Antibody variants against a DUF961 protein

The target is a DUF961 domain-containing protein from Bacilli: MKYKLNLNNLLSTATEPTTKFIYENGEKTEKISGYAYRLLDLEFGEPVIVVLPKLKEIPVSTYVNVVNAIGTPYKNQNGAVLMSIKADDIRKAN

The starting antibody Fv, with its heavy chain (HC) and light chain (LC) each numbered sequentially, is: VH: EVQLVQSGAEVKKPGASVKVSCKASGYTFTEHMIHWVRQAPGQGLEWIGGIYPSVGITVYRRKFQGRVTMTADTSTSTVYMELSSLRSEDTAVYYCARLRTLTGENVWGQGTLVTVSS VL: DVQVTQSPSSLSASVGDRVTITCRSSQSSPSELYPSTLSWYLHKPGKAPQLLIYEASNRASGVPDRFSGSGSGTDFTLTISSLQPEDFATYYCMQPGRGRRTFGQGTKVEIK

Predicted structure:
């Protein structure tokens, strides 16, 4: 199940995005599936990970909005239900 | 392994200040908020405030605003909580904690007893 | 400030009893991502608090399945299906929001 999300006024940091790779038969390939950005939700007090399809420089130490965020729930290895978030863009908030 | 190690017990007089340290290890220090929680004898858990070490942003419970200061030293992976104008009701065990709400990854320091007496 | 109130403040129970503790917040969690963000802790004297439940219903690692959590919005419940001797303790709910971690006042579970 996919959920359209409203992710506004998150705080960007100087943390470099992580490259995400496509896996085939449980093995990592050289194909890139996206770029994971770590943003801070100061309201919630937790980091939020957002994956973009293309690498983009985002402003640091400023508030940003996430464009067209879509969340997909998944279980991690420890059984926690987390949200996988993909988006079109991350832009400076007005 | 994630660990939070706090400084030792303190005995203070009313009106003094106390500064408790909390050294983190086993994770990327700057990526997670550190919270301070206390428990006075016979009382419940009381959140004092928290700090985002990477940006130095703090949030304090209103009751402590003006008396508490939290700082972080990223070079030593250490956070500090200073509580001033101490009163006898500030006698408590003070904990630092990484209180994740999404993943069950929850780590507490061992606690620091602060005793305020005349 | 958000107010978080547990009910009851204390209870007496016997080994084997079903125990239910409720937690009510004055405001719902502000997160659209994580609408059920309440945590439950067990606390015994001389020890750091132990996380039991996160995200309202997920058991933390090593927590027995007799502990379950439910609820959303402003109303949450912790249930212990069959109380064991090691379960006599004080229980706290905690709600995140606005960078804060707000604990309820606690529920002391005592042996009858």

All structures and binding effects here come from computation, not measurement.

The first trial is LC E32I, in CDR-L1. The binder bearing it is predicted to stick to the target far better than the starting design. The glutamate only grazes target K4, L5 and N6, whereas isoleucine settles against target Y3 and L5. A nonpolar side chain probably suits these aromatic and aliphatic neighbours better than a charge does. Although LC P96 loses its packing with target F44, this variant becomes the incumbent, the design that the next trial builds on.

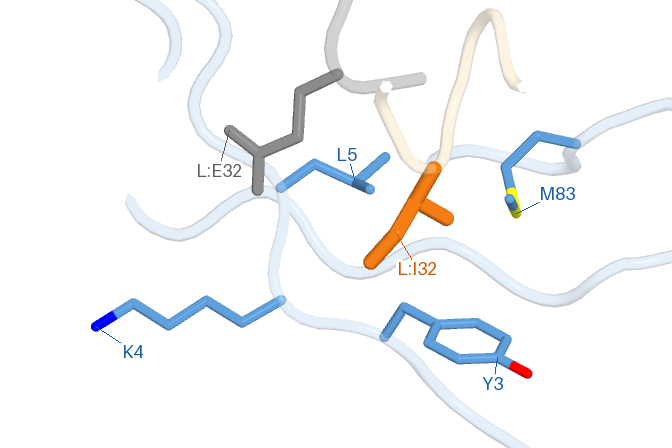
LC E32I, with the old binder laid onto the new pose, showing the old side chain in gray, the new one in orange and target Y3, K4, L5 and M83 in blue. Each close-up shows one of several predicted models, with close polar atoms joined by dashes; some don't hold up in repeat predictions, and the text doesn't count them.

Next is LC S29V, in the same loop. I'd call it a heavy loser for predicted binding. Serine lightly brushes target F44, and with valine the complex cannot be modelled reliably. The loop may need a small or polar residue here, but so faint a contact doesn't explain the loss.

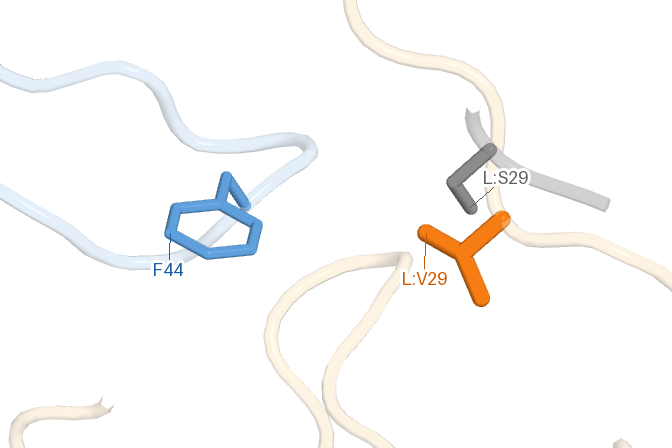
LC S29V beside target F44.

The third trial is LC L33I. Owing to this mutation, the modelled complex weakens sharply. Leucine rests on target L7 and M83, while isoleucine meets target V48, M83 and I85. HC L102 and LC S31 gain contact with target F44, but LC I32 loses its hold on target Y3 and L5. Branching closer to the backbone may shift the loop enough to dislodge that neighbour.

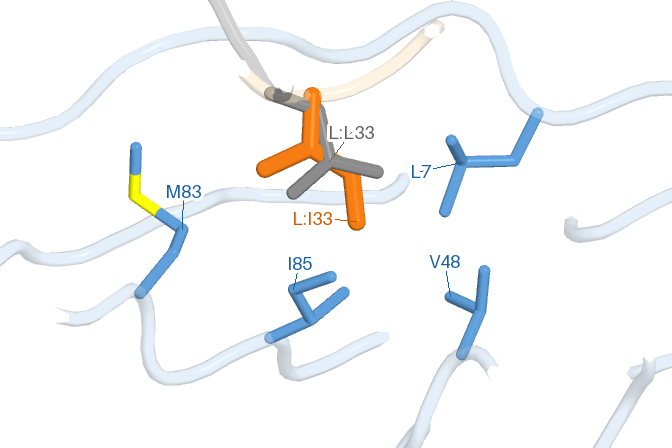
LC L33I among target L7, V48, M83 and I85.

For HC E31G, in CDR-H1, the call is worse predicted binding. Glutamate lies against target R38 and forms a salt bridge with it. Glycine, having no side chain, only skims target R38, L40 and P47. The missing charge pair is the likely cost, though HC T101 also stops packing against target E46.

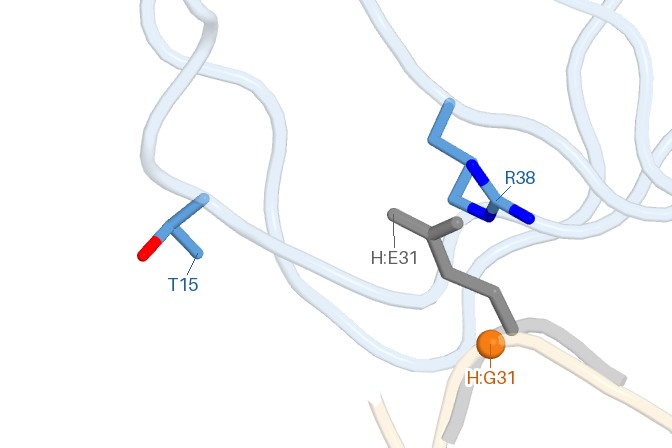
HC E31G with target T15 and R38.

The fifth trial pairs HC Y52R with HC I57V, both in CDR-H2. This binder is expected to hold the target far less well than the incumbent. The tyrosine covers target L40, L42 and G45 and hydrogen-bonds to the L42 backbone, while the isoleucine hardly reaches target L11, L42 and Y63. No trustworthy arrangement emerges for the variant. Arginine may be a poor match for that leucine-rich patch, but the trial cannot separate the mutations.

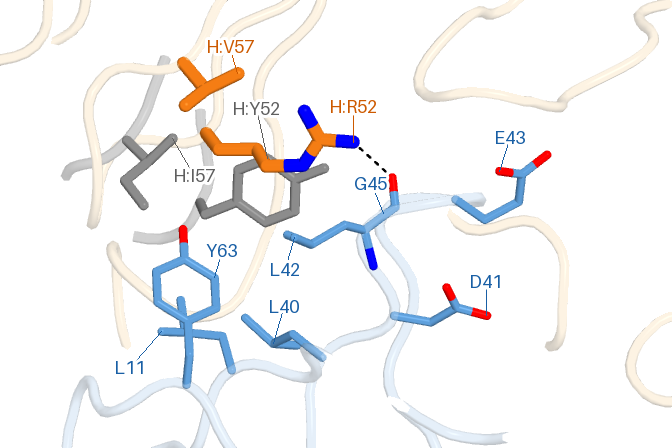
HC Y52R and HC I57V near target L11, L40, L42, G45 and Y63.

Back in CDR-H1 comes HC T28Q, which I'd call neutral for predicted binding. Neither threonine nor glutamine keeps a lasting contact with the target, which probably explains why the swap matters so little. The incumbent stays.

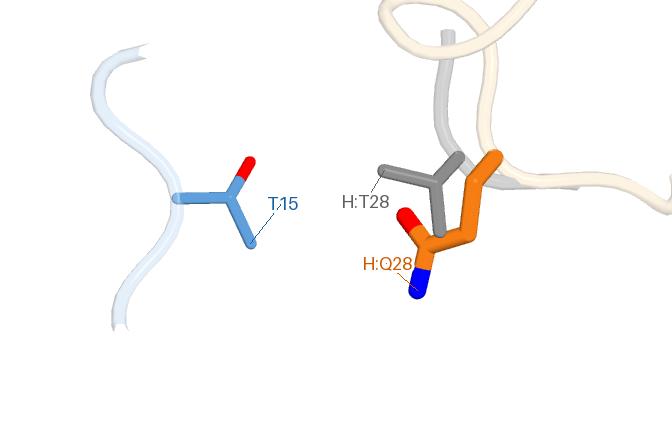
HC T28Q shown with target T15.

The seventh trial combines LC L33D with LC G99K. With these mutations, the complex is predicted to weaken greatly, and its geometry becomes uncertain. In the incumbent, the leucine nestles against target L7 and M83, and the glycine, in CDR-L3, makes a backbone-to-backbone hydrogen bond with target E43. Aspartate would bring a charge into greasy surroundings, and lysine could restrict a backbone shape that glycine allows. Either might be responsible.

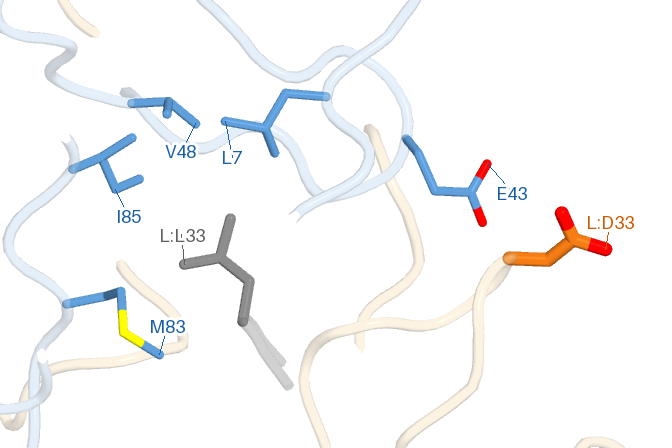
LC L33D, with the variant laid onto the earlier design's pose, alongside target L7, E43, V48, M83 and I85.

For HC R100K together with LC L33I, the call is far worse computed binding. The arginine, in CDR-H3, lies along target E46 and P47 and forms a salt bridge with E46, while the leucine contacts target L7 and M83. The variant cannot be placed on the target with confidence. Since LC L33I is already very costly alone, this says little about whether lysine can stand in for arginine.

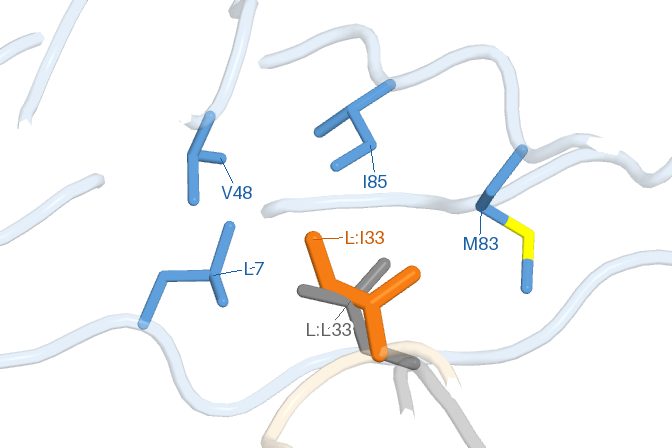
LC L33I, from the paired mutations, with target L7, V48, M83 and I85.

The ninth trial reverses a charge with HC R100E. The resulting binder is predicted to stick less well than the incumbent. Glutamate still touches target E46, but the salt bridge and the contact with target P47 are gone. Setting an acid beside another acid probably costs more than HC E31 recovers through new contacts with target T13 and T15.

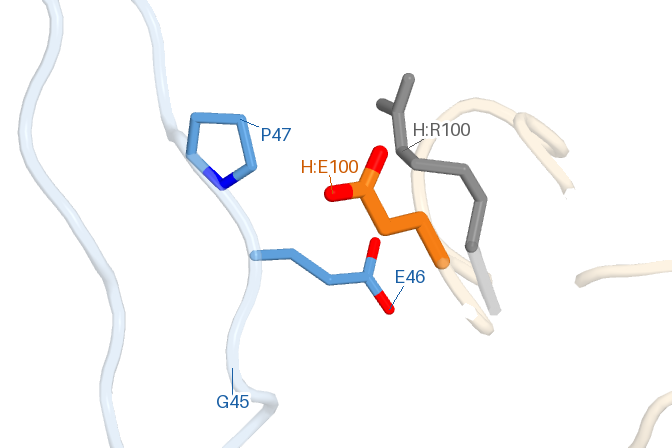
HC R100E next to target G45, E46 and P47.

Then comes HC M33F, in CDR-H1. I'd call this a winner for predicted binding. Methionine scarcely meets target G45, whereas phenylalanine presses against it, plausibly because glycine leaves the backbone open to a flat ring. The surroundings adjust too: HC E31 adds a backbone hydrogen bond to target R38, HC I57 closes on target L42, and HC Y52 trades target L42 and G45 for T13. HC M33F joins LC E32I in the incumbent.

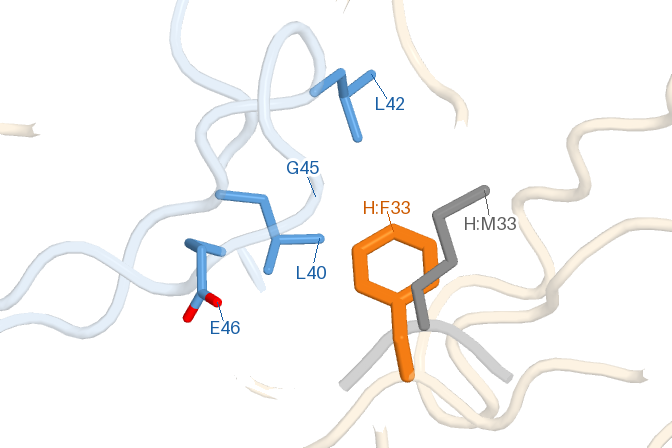
HC M33F with target L40, L42, G45 and E46.

The eleventh trial makes HC R100G and LC L33D. Owing to the pair, the computed complex weakens severely and has no dependable structure. Glycine removes the side chain that pairs with target E46 and leans on target P47, while aspartate replaces the leucine lying against target M83. Both changes look chemically unfavorable, but their shares are unknown.

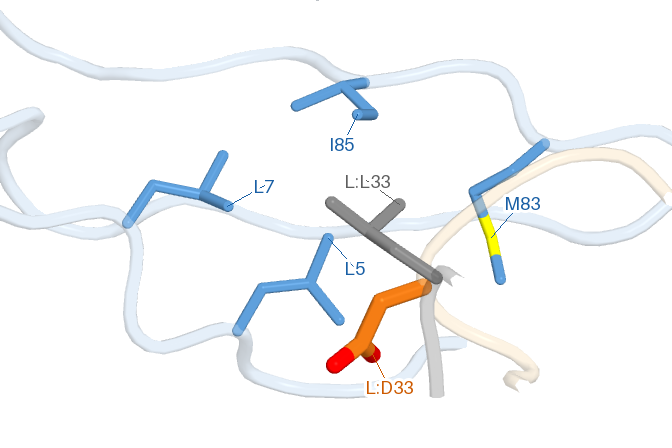
LC L33D near target L5, L7, M83 and I85.

For HC I57V plus LC P96N, the call is better predicted binding. Valine keeps the isoleucine's contact with target L42 and adds target L11. In CDR-L3, proline only brushes target F44, whereas asparagine sits against it and hydrogen-bonds to its backbone, something proline's side chain cannot do. Neither mutation can take sole credit, and both enter the incumbent. The result also hints that HC Y52R is the main trouble in the fifth trial.

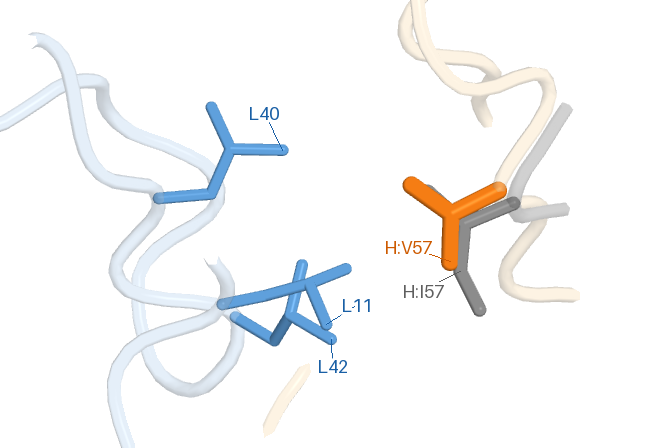
HC I57V beside target L11, L40 and L42.

The thirteenth trial is HC F33H. The binder carrying it is expected to grip the target far less well than the incumbent. Phenylalanine contacts target L42 and G45, while histidine contacts target L40 and G45 and hydrogen-bonds to the G45 backbone. LC R98 even gains a salt bridge with target E43, though HC T101 loses packing against target E46. The contacts alone don't account for so large a drop. Perhaps burying a polar ring costs more than its hydrogen bond repays.

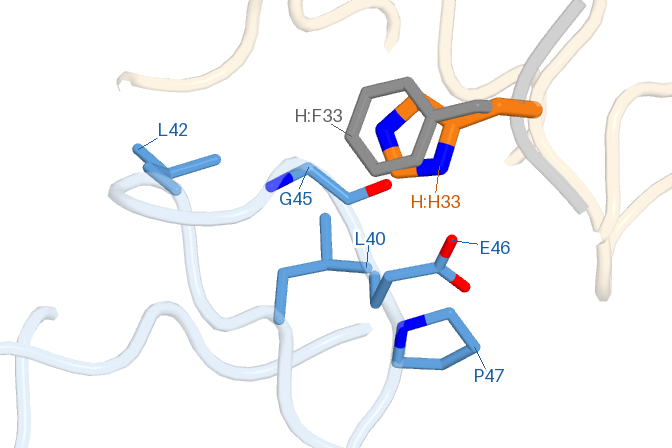
HC F33H with target L40, L42, G45, E46 and P47.

Next is LC Y34L, in CDR-L1, which I'd call a big loser for modelled binding. Tyrosine spans target D41, F44 and E46 and hydrogen-bonds to D41. Leucine retains only F44, and HC T101 loses its backbone hydrogen bond and packing with target E46. This site seems to need the ring's reach and its hydroxyl, beyond simple greasiness.

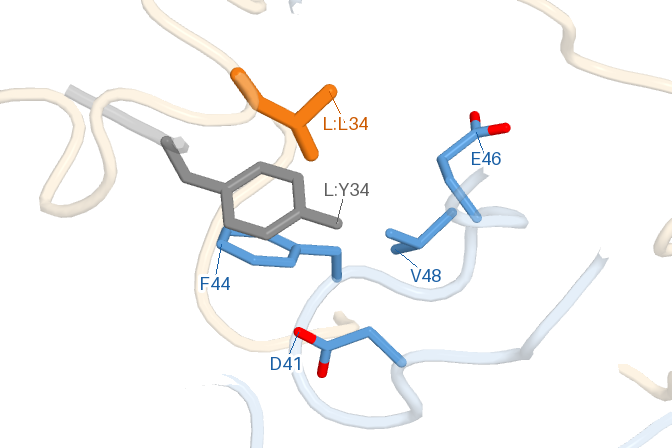
LC Y34L among target D41, F44, E46 and V48.

The fifteenth trial joins HC Y52V to LC Y34V. With both in place, the predicted complex weakens sharply. HC V52 still meets target L40 but lacks the tyrosine's hydrogen bond to target R38. LC V34 keeps target F44 and gives up D41 and E46. HC E31 also loses part of its hold on target R38, moving onto target T13 and A14. Valine is probably too short and nonpolar to replace these tyrosines, though the individual costs are unresolved.

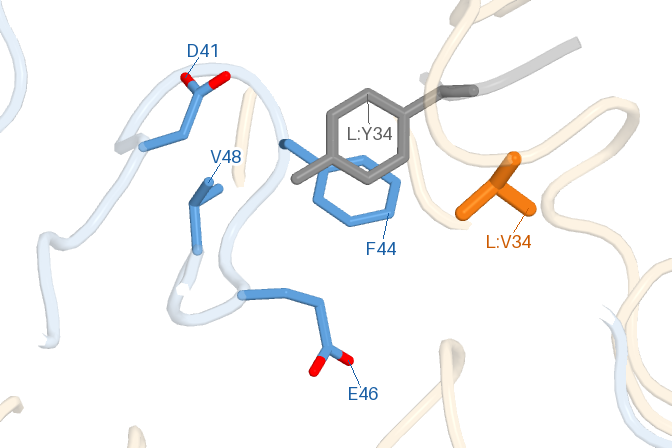
LC Y34V with target D41, F44, E46 and V48.

The best design overall carries LC E32I, LC P96N, HC M33F and HC I57V. It has a confidently modelled interface and is predicted to bind far better than the start. Its sequence is: VH: EVQLVQSGAEVKKPGASVKVSCKASGYTFTEHFIHWVRQAPGQGLEWIGGIYPSVGVTVYRRKFQGRVTMTADTSTSTVYMELSSLRSEDTAVYYCARLRTLTGENVWGQGTLVTVSS VL: DVQVTQSPSSLSASVGDRVTITCRSSQSSPSILYPSTLSWYLHKPGKAPQLLIYEASNRASGVPDRFSGSGSGTDFTLTISSLQPEDFATYYCMQNGRGRRTFGQGTKVEIK

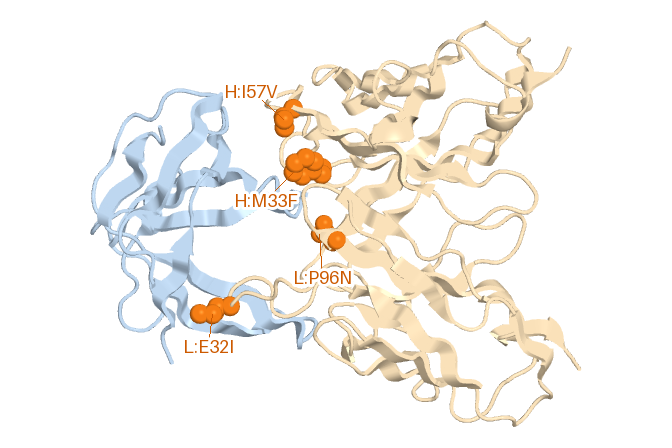
The whole final complex, with the target in pale blue, the binder in pale orange and the side chains that differ from the start as orange spheres.

The predictions favor a binder that surrounds the target stretch from R38 to E46. That means an acid at HC 31 for target R38, arginine at HC 100 and threonine at HC 101 for target E46, and tyrosine at LC 34 for target D41 and F44. CDR-L3 adds hydrogen bonds to the backbone of target E43 and F44 through LC N96, R98, G99 and R101. Over target L11, L40, L42 and G45, the favored set is phenylalanine at HC 33, tyrosine at HC 52 and valine at HC 57. Target Y3, L5 and M83 are best met by nonpolar side chains, isoleucine at LC 32 and leucine at LC 33.

The predictions argue against breaking the salt bridges to target R38 and E46, shrinking the interface tyrosines, putting a polar ring at HC 33, or placing a beta-branched side chain at LC 29 or LC 33.